# Design review: a nanobody against Scheffersomyces replication factor A protein 3

The target, replication factor A protein 3 from Scheffersomyces: MNAMSIRVDATRLQQFQGKVVRVMGRCELFNTNDMRGKLESNGPIPIKSPSQILEAGKNYEIIGRIGSGDDLTVQVYTMTELSDDFNLEVAKKLVDFVHKVPELFYTT

The starting binder, a nanobody (VHH): QVQLVESGGGLVQAGGSLRLSCAASGSTSDFFIWGWYRQAPGKQRELVAAIIFDELTGYADSVKGRFTLSRDNAKNTVYLQMNSLKPEDTAVYYCNVVFDDDYWGQGTQVTVSS

Structure prediction before any mutation:
Amino acid sequence: MNAMSIRVDATRLQQFQGKVVRVMGRCELFNTNDMRGKLESNGPIPIKSPSQILEAGKNYEIIGRIGSGDDLTVQVYTMTELSDDFNLEVAKKLVDFVHKVPELFYTT
Amino acid sequence: QVQLVESGGGLVQAGGSLRLSCAASGSTSDFFIWGWYRQAPGKQRELVAAIIFDELTGYADSVKGRFTLSRDNAKNTVYLQMNSLKPEDTAVYYCNVVFDDDYWGQGTQVTVSS
């Protein structure tokens, strides 16, 4: 049951800073020298993934923690590659949908 | 393009049950967001229940514990089981899919008599 995982995109990183979040997006780049990269999800999301490599051009769902202070980098805890019928507009619509009715999804 | 067809509405006595169905045709995806909305006369359309893909289900407070949303992936269909129906549940119920666009069914009438 993932009812407590807050779905965000780039526009909501500051709002949920310090929280564990769920993000769906396309990996735009990933540097294996420092294990950092960028997801596209209604805007750019900086990521760090200390143990797992993401491939540019592929779509992922990640669970990770947004950084503290002025650092909005998401540290990836888990990732799952998404199926081929995923697209970035669906990710945006999902985030918009769940935040219009947070009482249905984000209350315990 | 996605086409949605609702069924299962009707007239029922208070305390009774109905099961609504919504079948999608045209296309299917693991990434459909399915919703049931309702609109009573003179009121705004309200979200009743939603299932995100096939993992997470949410319900409006007014129907929690009485309504259950489920999905049959093989039939590309969702069901809304409505138990312990009350006169205030009387409304036209609309199926909704969010994907690359917003898709709506034509609605099915549910009438709960006292």

The site on the target is largely helical, with a hydrophobic surface formed by V90, L94, F97, L104 and F105, joined by strand residue M24 and loop residues L82, F86 and V101. Its polar residues include D85, N87, E89 and K93 along one stretch, as well as R7, R22 and E61.

In the starting nanobody, CDR1 meets the loop around target D85, CDR2 lies across the hydrophobic surface with help from I33 and framework L47, and CDR3 reaches target V90 and K93. Numbering runs sequentially along each chain and follows no antibody scheme.

All structures and outcomes here are computed predictions, and none comes from an assay. Each mutant is made from and compared with the baseline, meaning the best design so far. Mutations always refer to the binder.

## CDR1 and CDR2 on the hydrophobic surface

A50->I with I52->L, both in CDR2, is likely a major setback. In the baseline, A50 rests against target F97, and I52 against target L94 and F105. The mutant has no reliable pose. Both replacements are hydrophobic, so the trouble may be size or shape, though neither can be blamed individually.

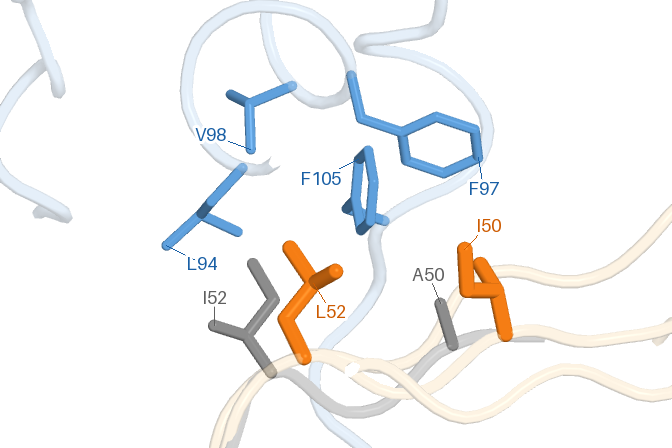
A50->I and I52->L beside target L94, F97 and F105, with old side chains in gray, new ones in orange and target residues in blue. The close-ups each come from a single predicted structure, whose polar contacts are dashed; some don't hold up in repeat predictions, and the text doesn't count them.

F32->A with I33->V, in CDR1, is expected to weaken binding sharply. Binder F32 has no consistent partner on the target, whereas I33 sits on target L94 and F97. The new contacts are uncertain. Valine may underfill the space at 33, or the lost ring at 32 may have supported the loop's shape.

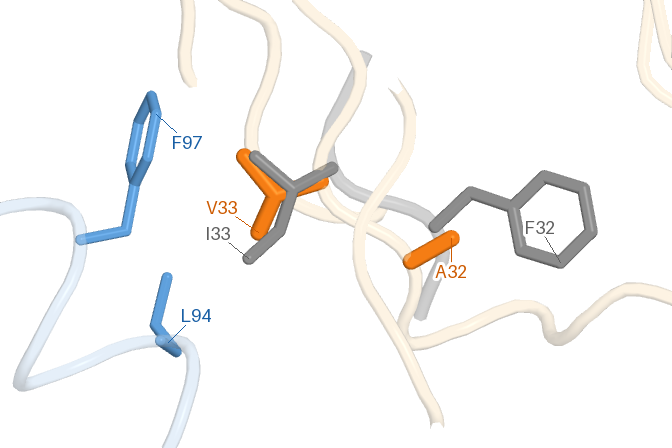
F32->A and I33->V, shown with target L94 and F97.

If the binder undergoes I33->F and G58->A, its complex is predicted to form far less readily. The first puts a bulky ring where isoleucine meets target L94 and F97. The second adds a methyl group where CDR2 grazes target L104 and F105. Crowding at either spot is plausible, but there is no dependable model to distinguish them.

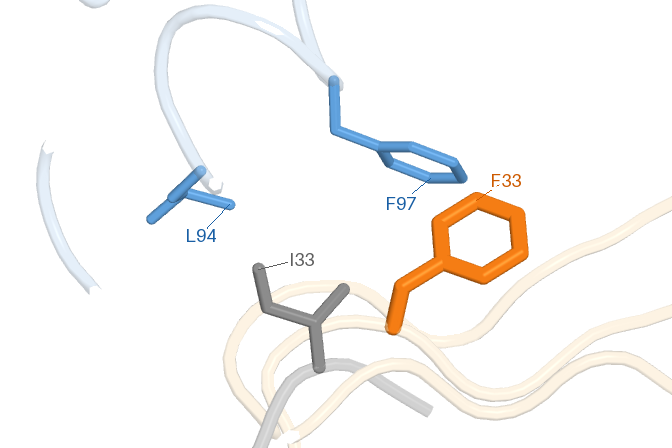
I33->F beside target L94 and F97.

A50->T with the CDR3 mutation F99->R is likely a large step backward. Both bring polarity to nonpolar contacts: a hydroxyl beside target F97, and a charge in place of the ring on target V90. The mutant cannot be placed with confidence, so the cost of burying polar groups is only a possible explanation.

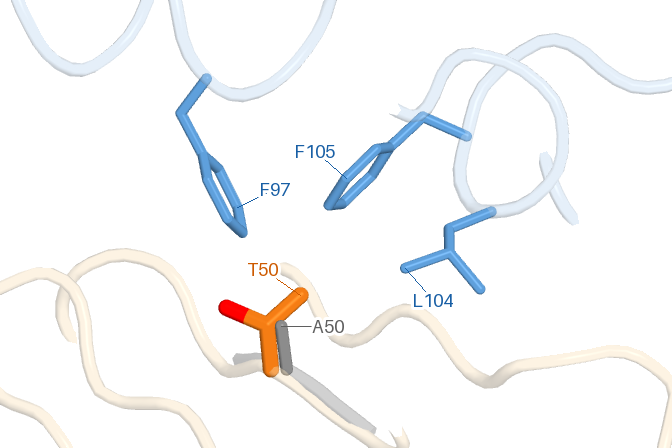
A50->T near target F97, L104 and F105.

G58->R alone is expected to weaken binding greatly. The glycine only brushes target L104 and F105, and where the arginine settles is unclear. Having no side chain may be useful here, either to let the target come close or to let CDR2 adopt its backbone shape.

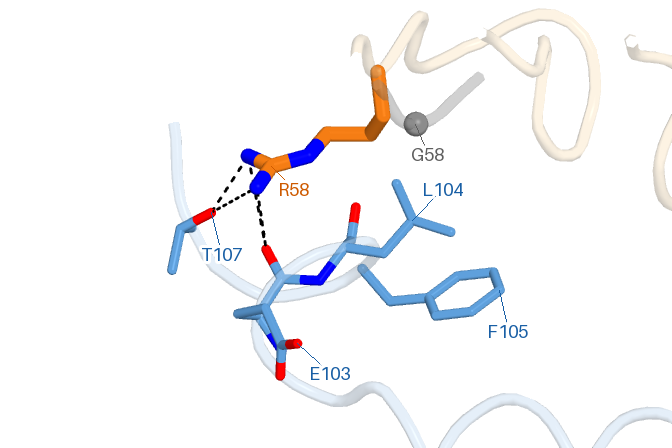
G58->R with target E103, L104, F105 and T107.

With F53->I in CDR2, the complex is predicted to form less readily. The phenylalanine spans target M24, V90 and L94, linking the strand and helix parts of the site. No trustworthy pose emerges for the mutant, but a shorter, branched side chain probably cannot cover the same ground.

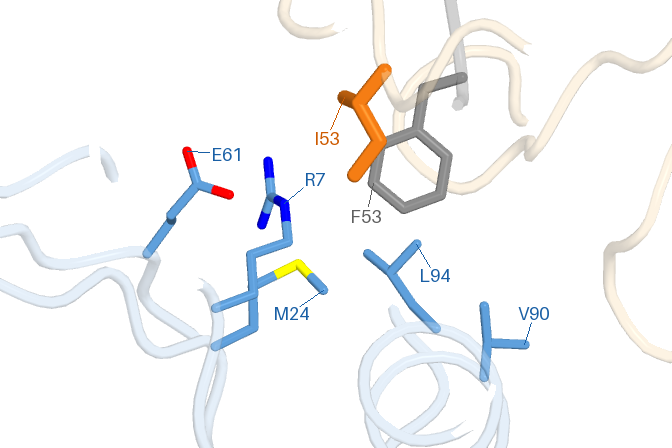
F53->I among target R7, M24, E61, V90 and L94.

## CDR1 and the loop around target D85

D30->S in CDR1 with I52->V in CDR2 is likely an improvement. Binder S30 keeps the backbone hydrogen bond that D30 makes to target D85 and adds another hydrogen bond to the same residue. V52 still contacts target L94 and F105. Elsewhere, binder S29 gains a hydrogen bond to the backbone of target D85, and binder F99 now meets target N87.

Replacing an acid beside another acid with a small hydrogen bond donor is an attractive explanation, although the valine may also contribute. Both mutations are carried into the new baseline.

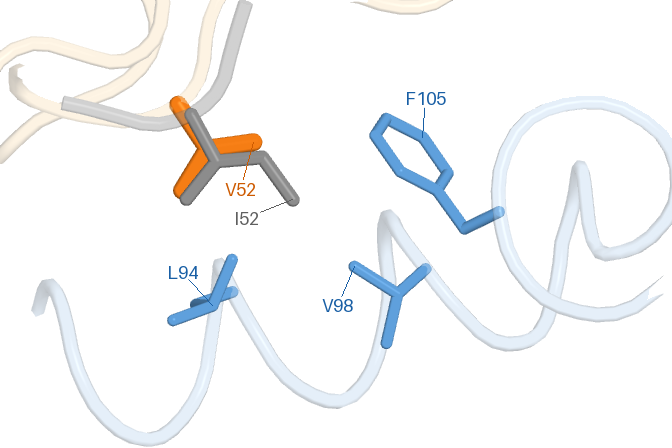
I52->V beside target L94, V98 and F105.

F31->T is expected to weaken binding severely. In the baseline, this CDR1 ring nestles among target M24, L82, D85 and F86. The mutant's placement is unresolved, but threonine is much smaller and partly polar, so it presumably leaves that mostly hydrophobic patch poorly covered.

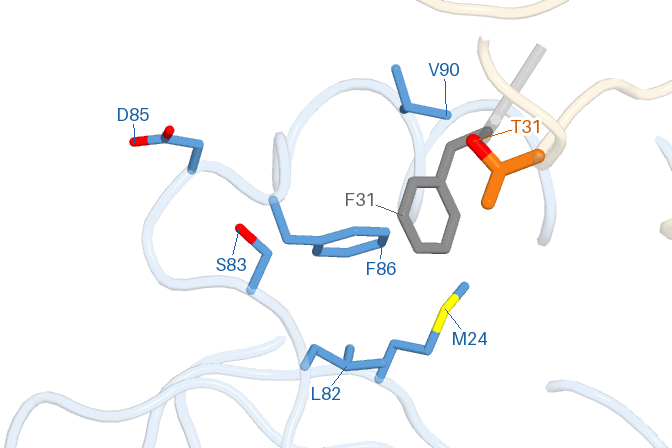
F31->T among target M24, L82, D85 and F86.

## CDR3 and the flanks of the hydrophobic surface

If the binder takes D100->H in CDR3, the complex is predicted to form much less readily. The aspartate makes only glancing contact with target N87, E89 and K93, and the histidine mutant yields no firm pose. Such light contacts do not explain so large an effect, though a lost attraction to target K93 could play a part.

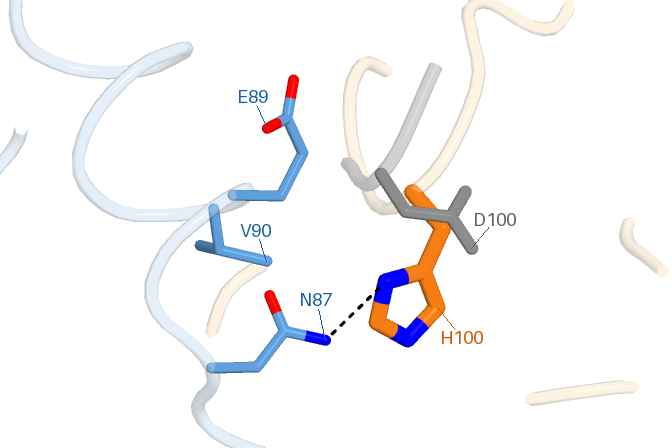
D100->H near target N87, E89 and V90.

I33->V with L56->I is likely a serious setback. Binder I33 lies against target L94 and F97, while CDR2 residue L56 only skims target M4 in this baseline. The new arrangement is uncertain. I33->V recurs from an earlier unfavorable pair, which casts suspicion on the shorter side chain without isolating it.

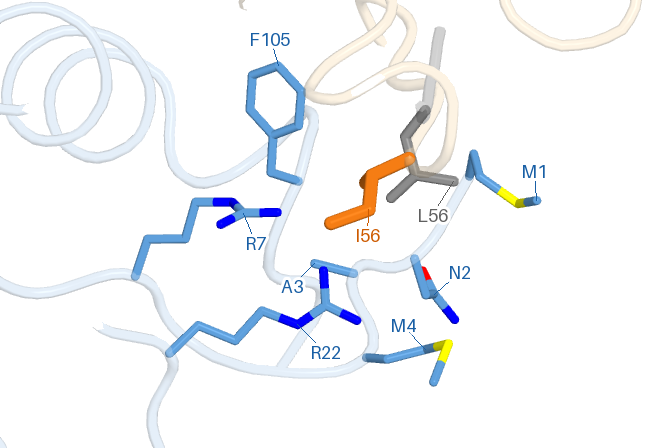
L56->I with target M4, R7, R22 and F105.

V98->I in CDR3 is expected to improve binding. The binder's valine contacts target K93, and isoleucine keeps that contact while also reaching target F97. The extra carbon seems to extend the hydrophobic interface while preserving valine's branching near the backbone. This mutation joins S30 and V52 in the baseline.

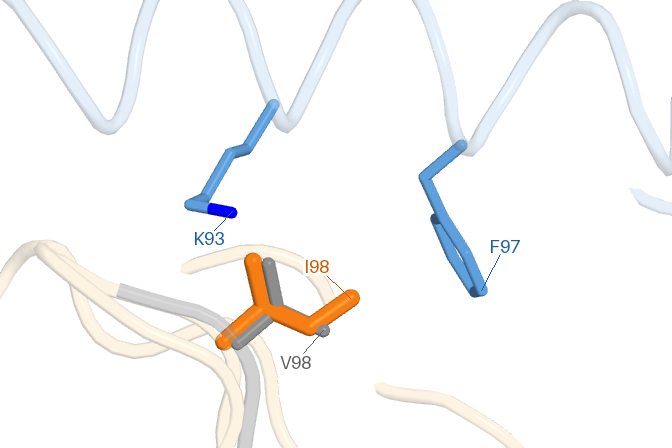
V98->I beside target K93 and F97.

After F99->D, the complex is predicted to form far less readily. The baseline's ring lies over target N87 and V90, and the mutant has no convincing pose. Aspartate offers little nonpolar surface to target V90, and it brings negative charge toward a stretch that already holds target D85 and E89.

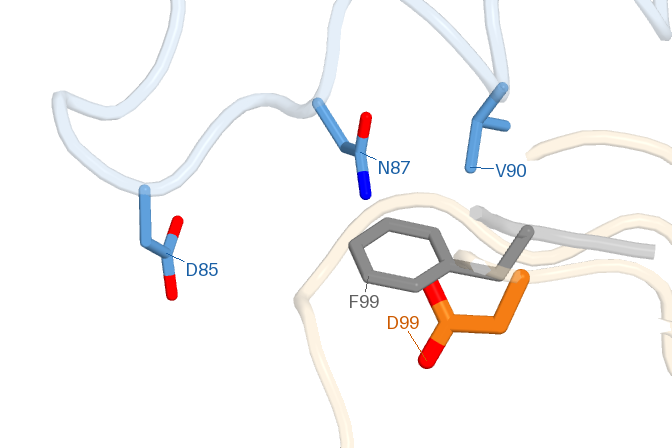
F99->D near target D85, N87 and V90.

F99->D combined with D100->L is likely a major setback as well. Binder L100 goes beyond the light contacts of D100 and takes over the contact with target V90, and both new residues hydrogen bond to target K93 through their backbones. However, the ring's contact with target N87 is gone, and binder S29 loses its packing and hydrogen bond at target D85. A leucine next door apparently cannot stand in for F99.

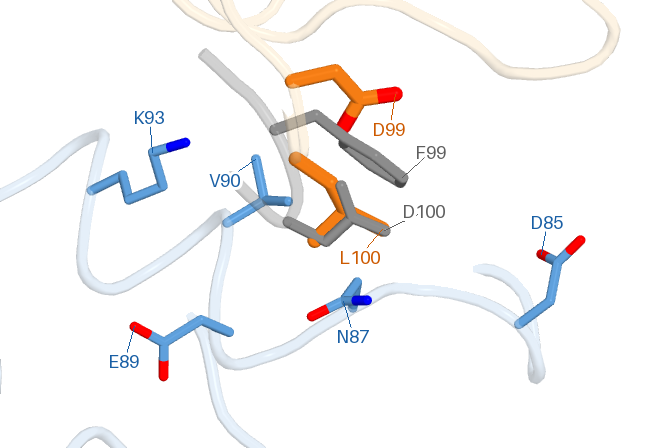
F99->D and D100->L with target D85, N87, E89, V90 and K93.

I33->V with F99->D is expected to weaken binding substantially. In this baseline I33 touches target V90, L94 and F97, and F99 touches target N87 and V90, so both mutations remove nonpolar surface facing the same helix. The mutant cannot be positioned reliably. Since F99->D is very costly by itself, this pair says little about valine at 33.

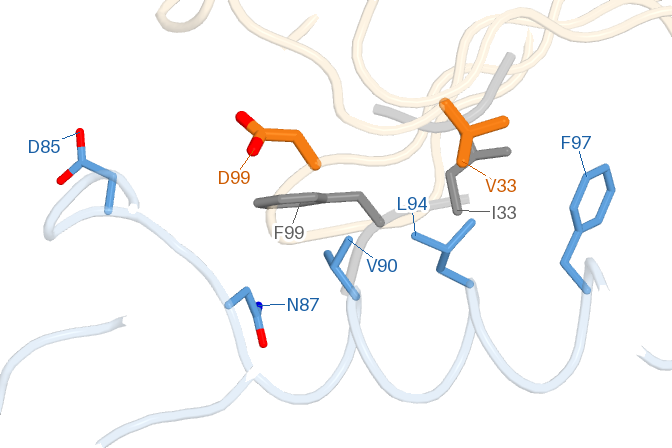
I33->V and F99->D with target N87, V90, L94 and F97.

If the current baseline undergoes G58->R, its complex is again predicted to form far less readily. Glycine still sits at the edge of target L104 and F105, and arginine again gives no settled pose. The gains made elsewhere do not appear to make a long, charged side chain acceptable here.

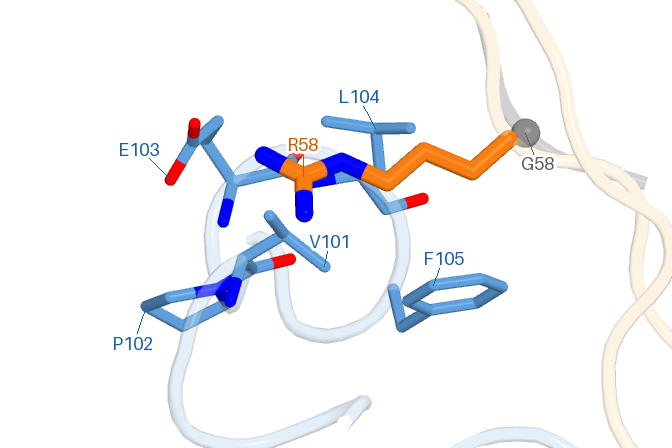
G58->R near target V101, E103, L104 and F105, with the mutant laid onto the earlier design's pose.

F99->A with D100->K is likely a heavy loss. Alanine removes the ring from target N87 and V90, while lysine reverses the charge beside target E89 and K93. With the new contacts unknown, either lost packing or altered electrostatics could be responsible.

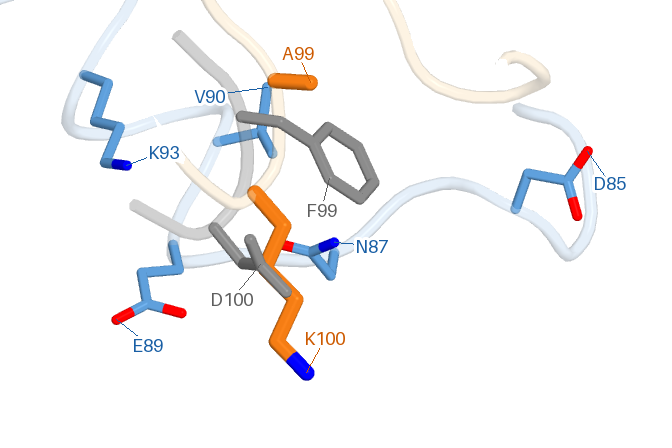
F99->A and D100->K with target N87, E89, V90 and K93.

D100->L alone is expected to weaken binding, though less severely than when paired with F99->D. In place of the aspartate's faint contacts, L100 makes a backbone hydrogen bond to target K93, as does binder F99. Farther away, binder F31 loses target M24, and binder D54 approaches the like-charged target E61. Binder S29 trades its packing on target D85 and its bond to that residue's backbone for a different hydrogen bond to it. The binder seems to shift as a whole, at a cost that outweighs the local gains.

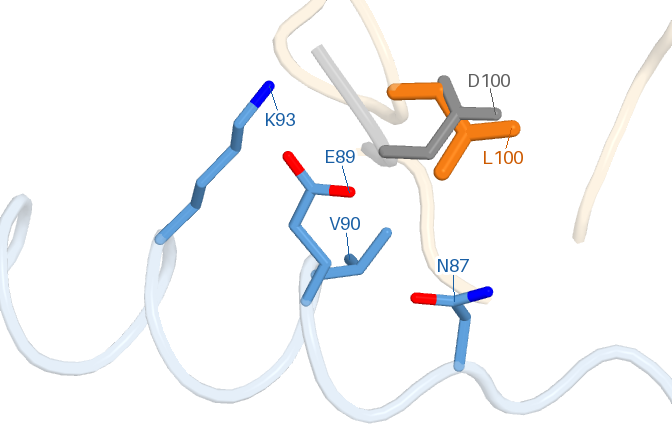
D100->L beside target N87, E89, V90 and K93.

## The CDR2 rim

With E55->D, the complex is predicted to form much less readily. Binder E55 makes salt bridges with target R7 and R22, despite lying near target E61, whereas D55 keeps no lasting contact. Binder S29 makes the same trade at target D85 as in the previous mutant, and F99 loses target N87, although F53 gains target V90. The charge is unchanged, which suggests that glutamate's extra methylene is needed to reach the arginines.

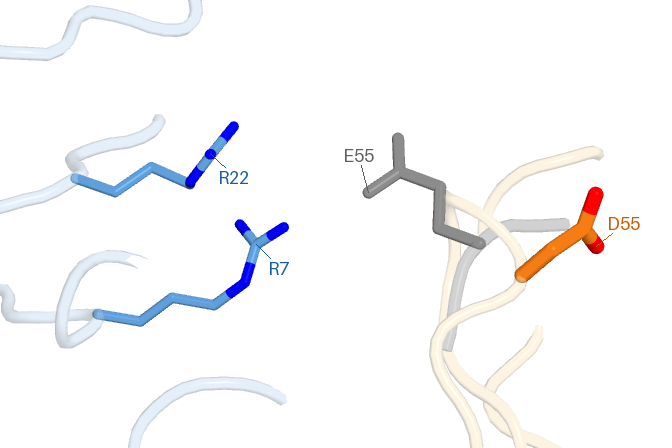
E55->D with target R7 and R22.

G58->H is likely a large setback. Histidine lightly touches target V101 and E103, where glycine grazes target L104 and F105. Around it, binder L47 loses target V101, L56 loses target F105, and E55 loses its salt bridge to target R22. Added bulk may push this edge of the binder away, a reading that also fits the arginine mutants and the pair containing alanine at 58.

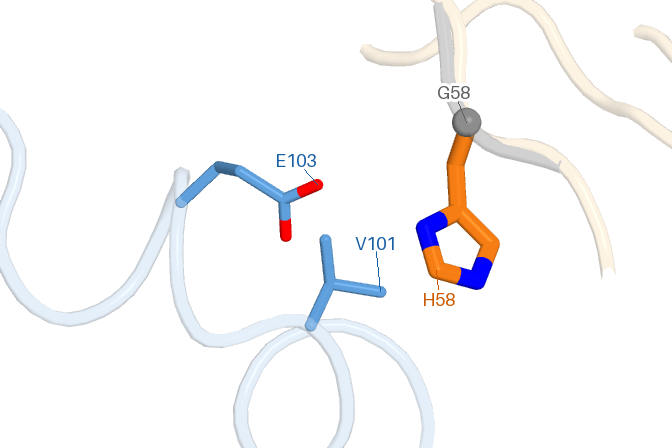
G58->H near target V101 and E103, with the old binder laid onto the new pose.

## The whole interface

The best design carries D30->S, I52->V and V98->I. It is predicted to bind far better than the starting nanobody, with moderate confidence in the modelled interface.

Its sequence: QVQLVESGGGLVQAGGSLRLSCAASGSTSSFFIWGWYRQAPGKQRELVAAIVFDELTGYADSVKGRFTLSRDNAKNTVYLQMNSLKPEDTAVYYCNVIFDDDYWGQGTQVTVSS

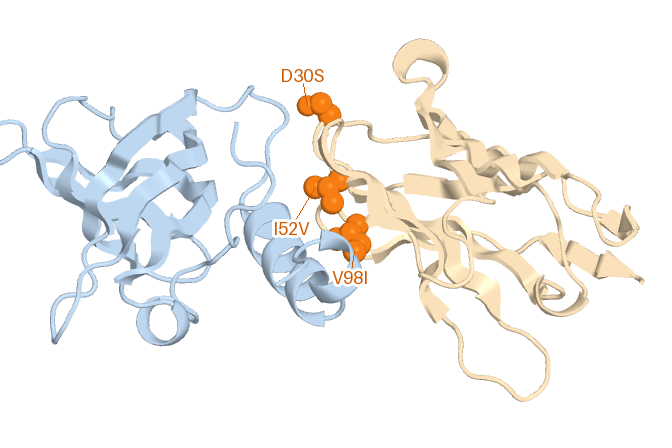
The final complex, with the target in pale blue, the binder in pale orange and the side chains changed by D30->S, I52->V and V98->I as orange spheres.

The predictions favor a closely fitted hydrophobic face built around the binder's aromatic residues: F31 against target M24, L82 and F86, F53 against target M24 and L94, and F99 against target N87 and V90. Aliphatic binder residues I33, L47, A50, V52 and L56 cover the surface around target L94, F97 and F105, although the preferences at 33, 50, 52 and 56 rest on paired mutations and 47 is untested. At binder position 98, isoleucine is favored over valine, apparently for its reach to target F97.

At the polar edges, the predictions favor small hydrogen bonding side chains at binder 29 and 30 facing target D85, and a glutamate at 55 long enough to reach target R7 and R22. They also favor keeping binder G58 and D100, even though both make little contact. The changes to avoid are replacing the interface rings with smaller or charged side chains, shortening the acid at 55, giving up the acid at 100 and adding bulk at 58.